# Fitting a minibinder to a DUF86 protein

How can a small protein cover oily side chains while also satisfying the charges around them? That was the problem posed by a mostly helical site on a DUF86 domain-containing protein from Actinomyces, where leucine, methionine and isoleucine share the surface with arginines, histidines and acidic residues.

Target sequence: MTPTSRTPLELIDEALYHFEAAQAYAQRDITDPMTLDAISLRLAAGIEAFGALPPRLRDEAAQGEWHLLRGMRNRIAHGYLQVDPTIVSATVQRDVPALVATLRSLHQRLSSN

Starting binder, 71 residues: MSYFEQILSNPDAKEAFDAFGDILDENGLSDDEATEEQNELQDKLLSGAEEGELDPEEVERIVAEFAAYVN

This is the structural model for those sequences.
């Protein structure tokens, strides 16, 4: 039996939880391998939840860049992103805030209906 | 540069990454399939984008290589 689908609100909460944890961890010493691994794990987990959204909501939340985001998860899973801590740090500081903002906006819209 | 900045700063690289996703979807493949081949080709794209020298013909060849690999 496949798991009963997580609702869109549950998926958004899950993605936000992971992305916001990545943002919090990125304020630590990013030269520490344990910190980089934690950030990477949170990014990958957030993207997994994001990708499970119904396609119309997923594509809206990604502002049309879902394929780039799915590619990021692939690079994290195989160790390609975390070889450069500056890319990891820049990704959390400059890419993730827009994802969080669109997920929060979507959550608010879905909750107020 | 961030992950998104590396790709979005080069329209040819962005086109290729979009095509990889479309190819996976069209073949019913999960994100976890063809991962090593995908990453090797992505490295070629990102190198080309970093140099500012990636051209549409090279993108077409790289995308076709991935499509052939998964079929």
């Amino acid at each position: 039996m496949t798991p009963t689908s997580r609702t869109p609100l549950e998926l958004i909460d899950e993605a936000l939880y992971h992305f916001e944890a990545a943002q919090a961890y990125a304020q630590r010493d990013i030269t520490d391998p344990m910190t980089l691994d934690a950030i990477s794990l949170r990014l990958a987990a957030g993207i997994e939840a994001f990708g499970a959204l119904p396609p119309r909501l997923r594509d809206e939340a990604a502002q049309g860049e879902w394929h780039l985001l799915r590619g990021m998860r692939n690079r994290i899973a195989h160790g390609y992103l975390q070889v450069d801590p500056t890319i990891v740090s820049a990704t959390v500081q400059r890419d993730v805030p827009a994802l969080v903002a669109t997920l929060r906006s979507l959550h608010q819209r879905l909750s107020s209906n | 540069m961030s992950y998104f900045e590396q790709i979005l700063s080069n329209p040819d690289a962005k086109e290729a990454f979009d095509a990889f996703g479309d190819i996976l979807d069209e073949n019913g493949l999960s994100d976890d399939e063809a991962t090593e081949e995908q990453n090797e080709l992505q490295d070629k794209l990102l190198s080309g984008a970093e140099e500012g020298e990636l051209d549409p013909e090279e993108v077409e060849r790289i995308v076709a290589e991935f499509a052939a690999y998964v079929n």

Structures and outcomes alike were computed: a prediction, not an assay, decided each verdict. A script chose the substitutions, and each design was built from and compared with the best design so far. Substitutions were carried forward only where stated.

## F4L and L24I

With F4L and L24I, predicted binding came out far weaker than for the starting design. F4, in the binder's first helix, had nestled against target L68, L69, M72 and D95, while second-helix L24 grazed target R70. The variant could not be placed reliably, so its contacts offered no explanation.

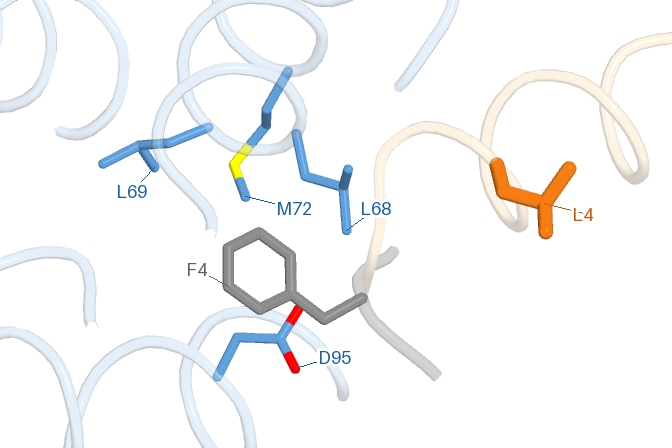
F4L overlaid on the earlier pose, with the old side chain gray, the new one orange and target L68, L69, M72 and D95 blue. Here and below, any dashes link polar atoms that lie close in one sampled model; the text counts only contacts that most of the models share.

## L8Y and Q42G

Once L8Y and Q42G were made, the modelled interaction was severely undermined. In the first helix, Y8 kept leucine's contact with target L68 and added a hydrogen bond to target E65. In the third, glycine gave up Q42's hydrogen bond and packing with target R75. That loss, or glycine's tendency to loosen helices, may have outweighed the new bond.

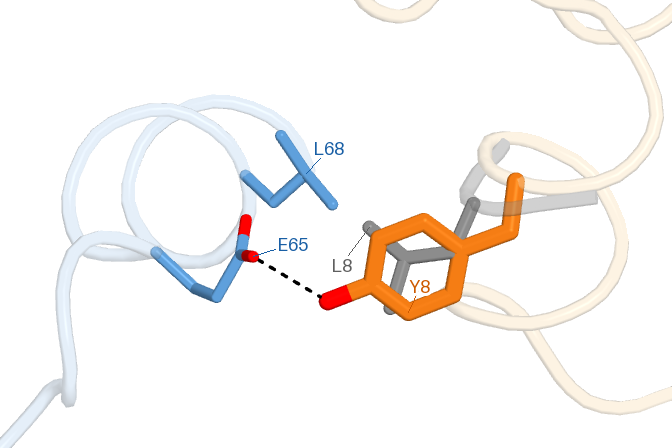
L8Y beside target E65 and L68.

## M1V and G21D

Here M1V and G21D sharply lowered predicted binding. The binder's terminal M1 had only brushed target I87, A90 and R94, and the backbone of second-helix G21 had hydrogen-bonded to target R70. No dependable pose emerged. Aspartate might have crowded that close approach despite its complementary charge.

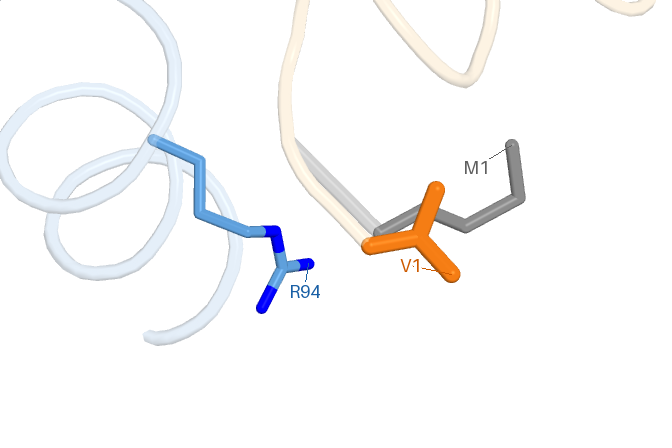
M1V near target R94.

## Q6I and A16G

In silico, Q6I and A16G were expected to raise affinity greatly. First-helix Q6 had skimmed target I87, whereas I6 packed against it. Position 16, in the second helix, made no lasting contact before or after. Elsewhere, binder D22 gained a backbone hydrogen bond to target H67 and binder Q42 bonded to target N74, while binder T35 lost its hold on target H78.

Pairing two hydrophobic side chains is a plausible reason for the gain, though neither substitution was tested alone. Both were carried forward in the new best design so far.

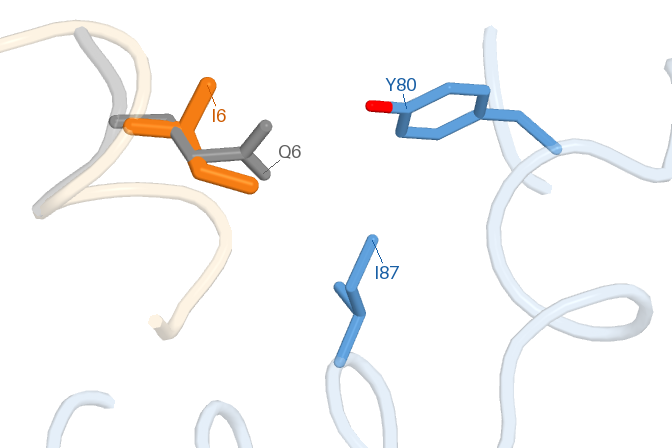
Q6I beside target Y80 and I87.

## F4V, D32F and L46M

With F4V, D32F and L46M, computed binding came out far weaker. The small V4 no longer reached target L68, L69 or M72. Binder loop residue 32 traded its salt bridge to target R73 for packing there and nearby, and third-helix residue 46 shifted from target Y80 to R75. Lost hydrophobic cover and lost charge pairing could both have contributed.

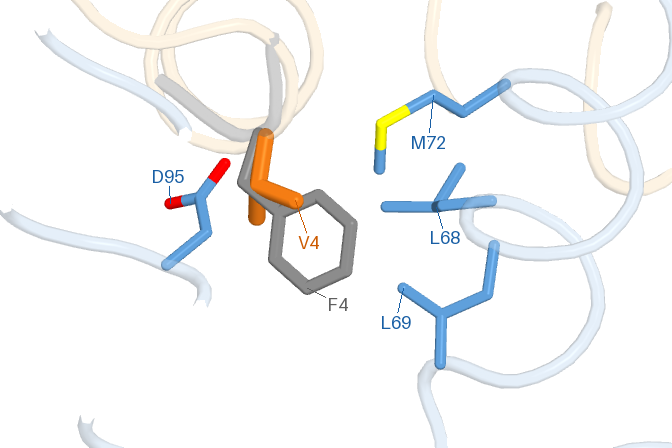
F4V among target L68, L69, M72 and D95.

## T35F and Q42Y

Once T35F and Q42Y were made, the predicted interaction was weakened. Binder Q42 and the backbone of loop residue T35 had both hydrogen-bonded to target N74. Their replacements only packed, F35 against target H78 and Y42 against target R75, which perhaps did not repay the missing bonds.

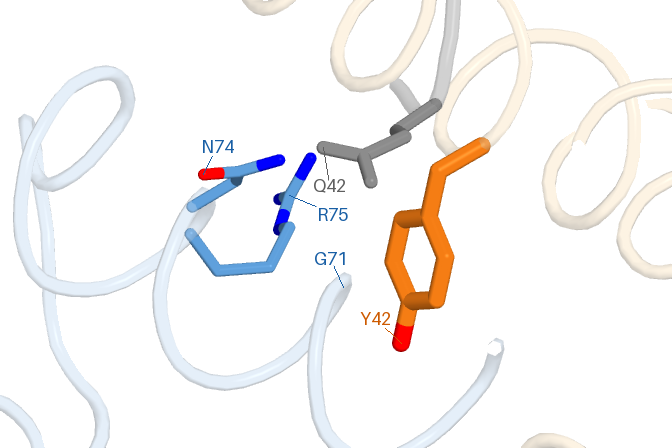
Q42Y near target G71, N74 and R75.

## S2D, D32N and E36L

Here S2D, D32N and E36L greatly lowered modelled binding. Near the binder's amino terminus, S2 had hydrogen-bonded to target D95. D2 gained a salt bridge to target R94 but put a negative charge beside that same D95. Neutral N32 lost the bridge to target R73, while third-helix L36 made closer contact with target H78. The charge changes were the likelier liabilities.

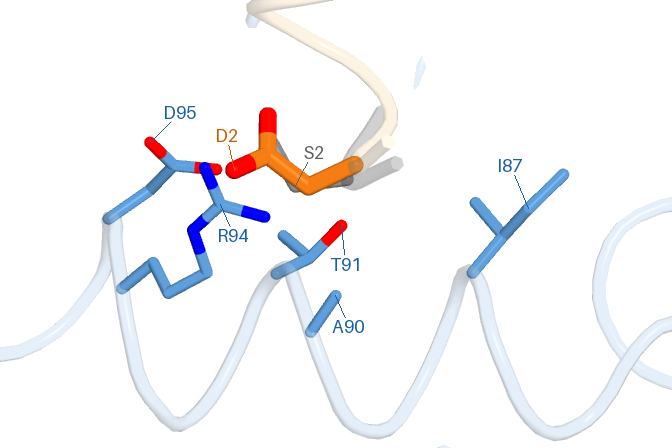
S2D near target A90, T91, R94 and D95.

## K14M, D25Y and D31E

In silico, K14M, D25Y and D31E were expected to lower affinity steeply. All the original residues had formed salt bridges: second-helix K14 with target E65, and second-helix D25 and loop residue D31 with target R70. Disturbing those pairs may have been costly, but the new binding geometry was too uncertain to tell.

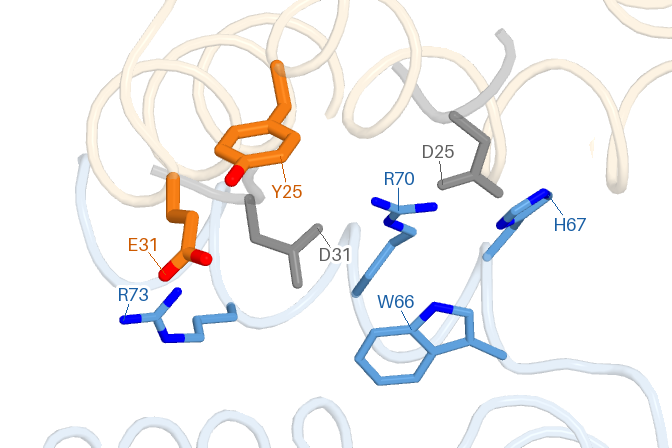
D31E and D25Y overlaid on the earlier pose, near target W66, H67, R70 and R73.

## D22E and L29F

With D22E and L29F, predicted binding came out much weaker. Second-helix D22 had hydrogen-bonded to target H67, which E22 hardly touched. Binder loop position 29 had no stable contact either way, and binder N39 lost its bonds to target R75. Glutamate preserved the charge, but its extra length may have spoiled the fit.

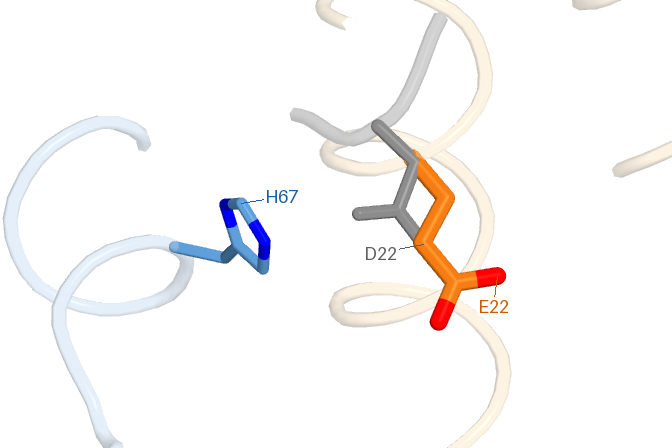
D22E beside target H67.

## Y3Q, N39Y and Q42W

Once Y3Q, N39Y and Q42W were made, the computed interaction was badly undermined. First-helix Y3 had both packed against target L68 and M72 and hydrogen-bonded to their backbone. Q3 still touched target M72 but lost those bonds. In the third helix, Y39 traded bonds to target R75 for one to H78, and W42 lay against target G71 and N74 without glutamine's hydrogen bond. Any of these losses could have mattered.

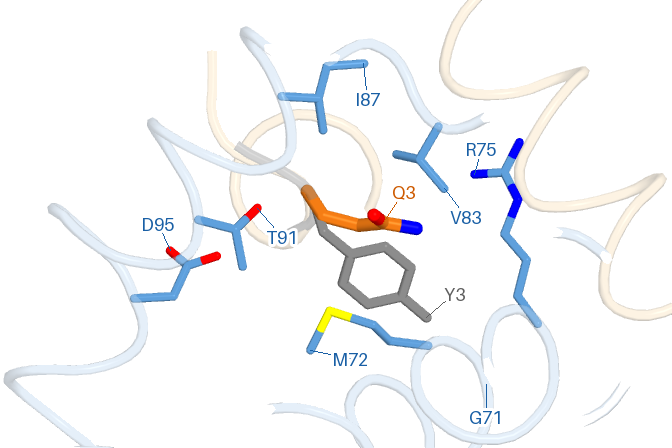
Y3Q near target M72, I87, T91 and D95.

## Y3F, L24I and N39Y

Here Y3F, L24I and N39Y lowered predicted binding. F3 kept a ring against target M72 but lost the bonds to the target backbone, suggesting a role for tyrosine's hydroxyl. I24 rested on target R70 as leucine had. Y39 lost asparagine's side-chain bond to target R75, so the hydroxyl was not the only suspect.

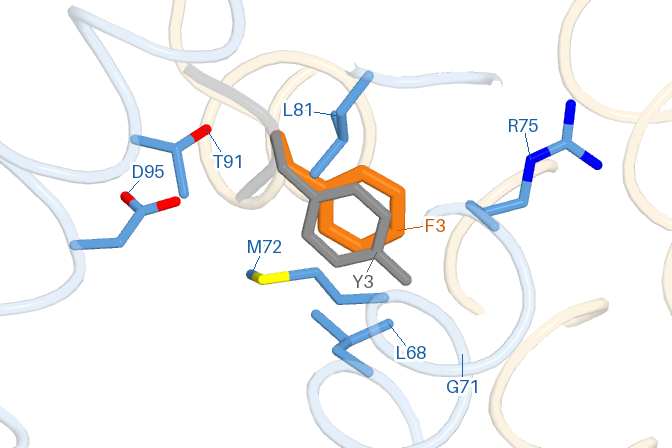
Y3F among target L68, M72, R75 and T91.

## F4L, I6A and L46F

In silico, F4L, I6A and L46F were expected to lower affinity greatly. L4 still reached target L68 and L69 but not M72, and A6 lost contact with target I87. F46 left target Y80 for R75 and I87. Shrinking two first-helix side chains together may have removed more packing than the new ring supplied.

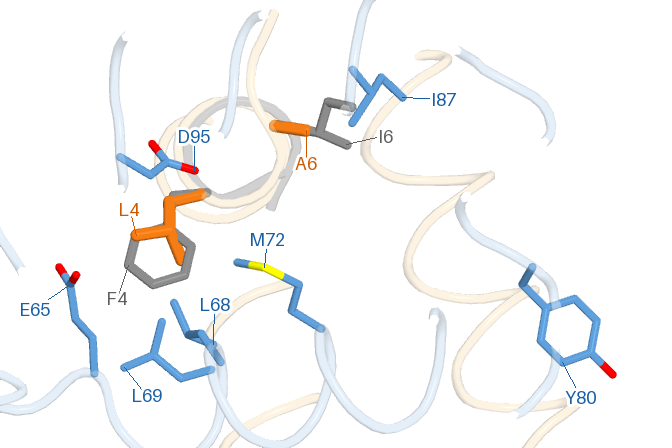
F4L and I6A near target L68, L69, M72 and I87.

## E36Q and Q42N

With E36Q and Q42N, modelled binding came out far weaker. Q36 gave up only a glancing contact with target H78, but the shorter N42 lost the hydrogen bond to target N74. The amide may have needed glutamine's full reach, although contacts also disappeared elsewhere.

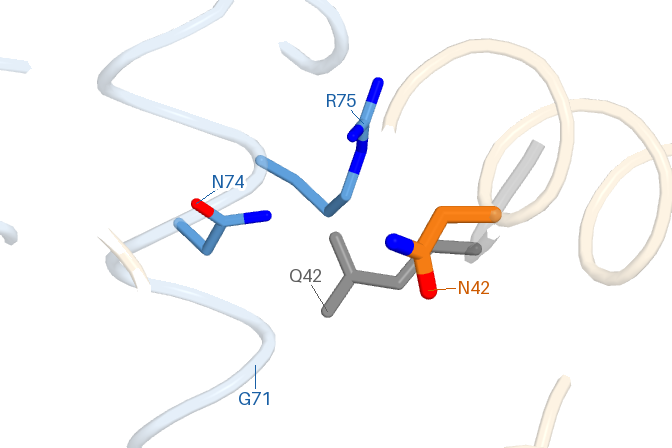
Q42N near target G71, N74 and R75.

## Y3H, D25Q and Q42L

Once Y3H, D25Q and Q42L were made, the predicted interaction was greatly weakened. The binder gave up the tyrosine that bonded to the target backbone, a charge paired with target R70 and the amide that met target N74. Without a trustworthy pose, the damage could not be traced further.

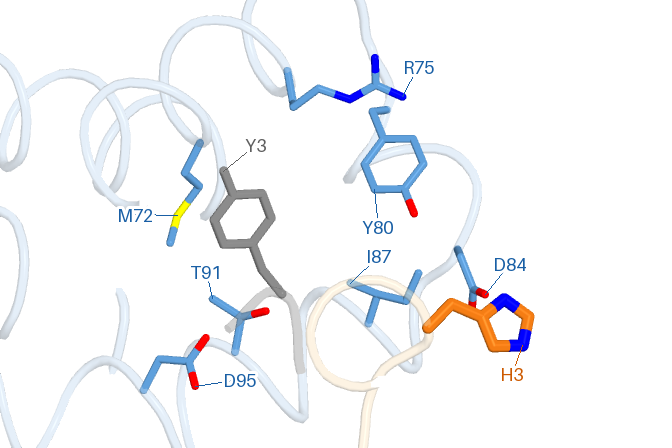
Y3H overlaid on the earlier pose, near target M72, R75, T91 and D95.

## F4L, N39F and L46F

Here F4L, N39F and L46F raised predicted binding. L4 again kept target L68 and L69 while releasing M72. F39 exchanged hydrogen bonds to target R75 for packing across N74 and H78, and F46 moved from target Y80 to R75 and I87. Binder D31 also gained a hydrogen bond to target N74. This became the best design so far, with all three substitutions carried forward.

F4L and L46F had fared poorly alongside I6A, so keeping I6, adding F39, or both apparently made the difference. A ring can lie well against histidine, yet both designs containing N39Y had lost ground, possibly because they also replaced binder Y3.

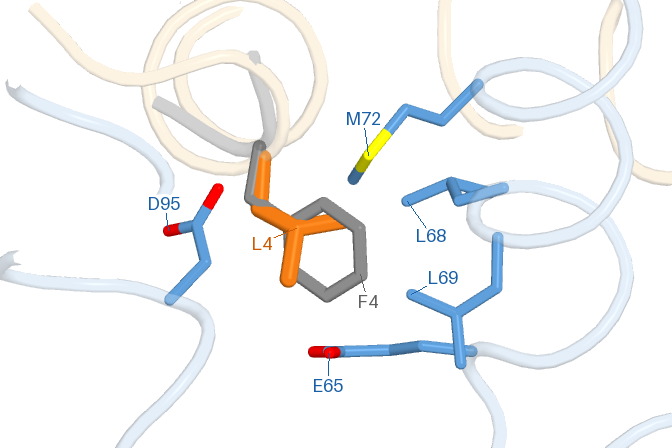
F4L among target L68, L69, M72 and D95.

## Y3M, G21P and D43W

In silico, Y3M, G21P and D43W were expected to lower affinity sharply. They removed Y3's ring and hydroxyl, put proline into the second helix and replaced third-helix D43, a salt-bridge partner of target R75. Each was a plausible liability, but no reliable complex was available to separate them.

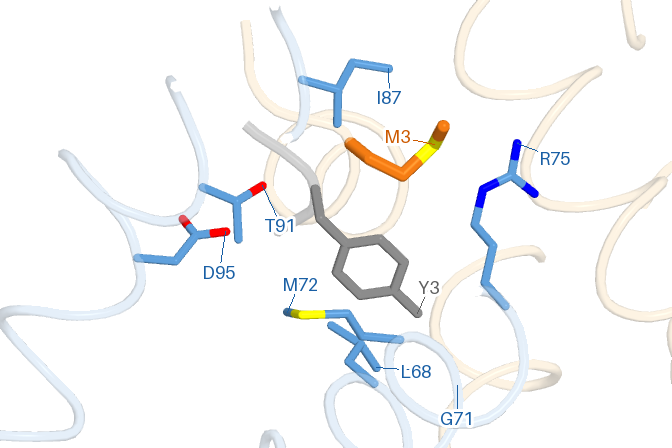
Y3M overlaid on the earlier pose, near target L68, G71, M72 and T91.

## I6M, L8W and F17H

With I6M, L8W and F17H, computed binding came out far weaker. M6 lost the contact with target I87, second-helix residue 17 moved from target G71 to L68, and W8 added a hydrogen bond to target E65 while staying on L68. Binder Y3 lost its grip on that same leucine, perhaps crowded out by the new rings.

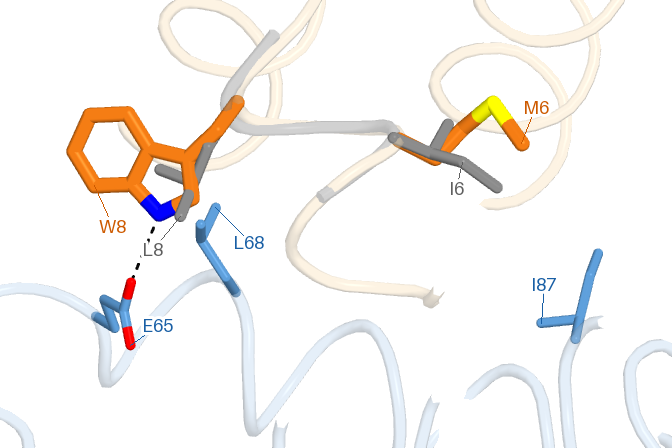
L8W and I6M near target E65, L68 and I87.

## What this target wants from a binder

The best design overall combined F4L, Q6I, A16G, N39F and L46F, and was predicted to bind far better than the start.

Final sequence: MSYLEIILSNPDAKEGFDAFGDILDENGLSDDEATEEQFELQDKLFSGAEEGELDPEEVERIVAEFAAYVN

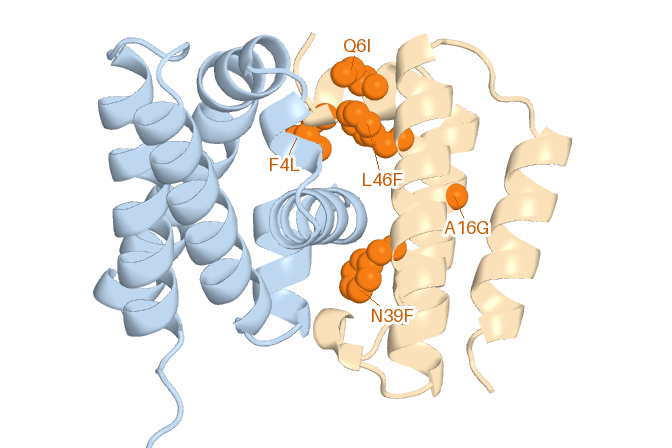
The final complex, with the target pale blue, the binder pale orange and side chains that differ from the start as orange spheres.

The predictions favored a hydrophobic face on the binder's first helix: tyrosine at 3 for packing and bonds to the target backbone, leucine or phenylalanine at 4 against target L68 and L69, and isoleucine at 6 against target I87. Binder I7 and L8 also covered target L68, while binder S2 and E5 met target D95 and R94.

They also favored keeping aspartates opposite the target's polar helix: binder D22 with target H67, D25 and D31 with target R70, D32 with target R73, and D43 with target R75. On the binder's third helix, the best combination placed phenylalanines at 39 and 46 around a glutamine at 42 that reached target N74.

Because substitutions always came in groups, the cautions are inferences. The predictions argued against replacing binder Y3 or Q42, using alanine or methionine at 6, putting valine at 4 or a large ring at 8, replacing G21, removing the arginine-facing charges, or setting an acid beside target D95. Even designs with D22E or Q42N fared much worse, suggesting that side-chain length mattered as well as chemistry.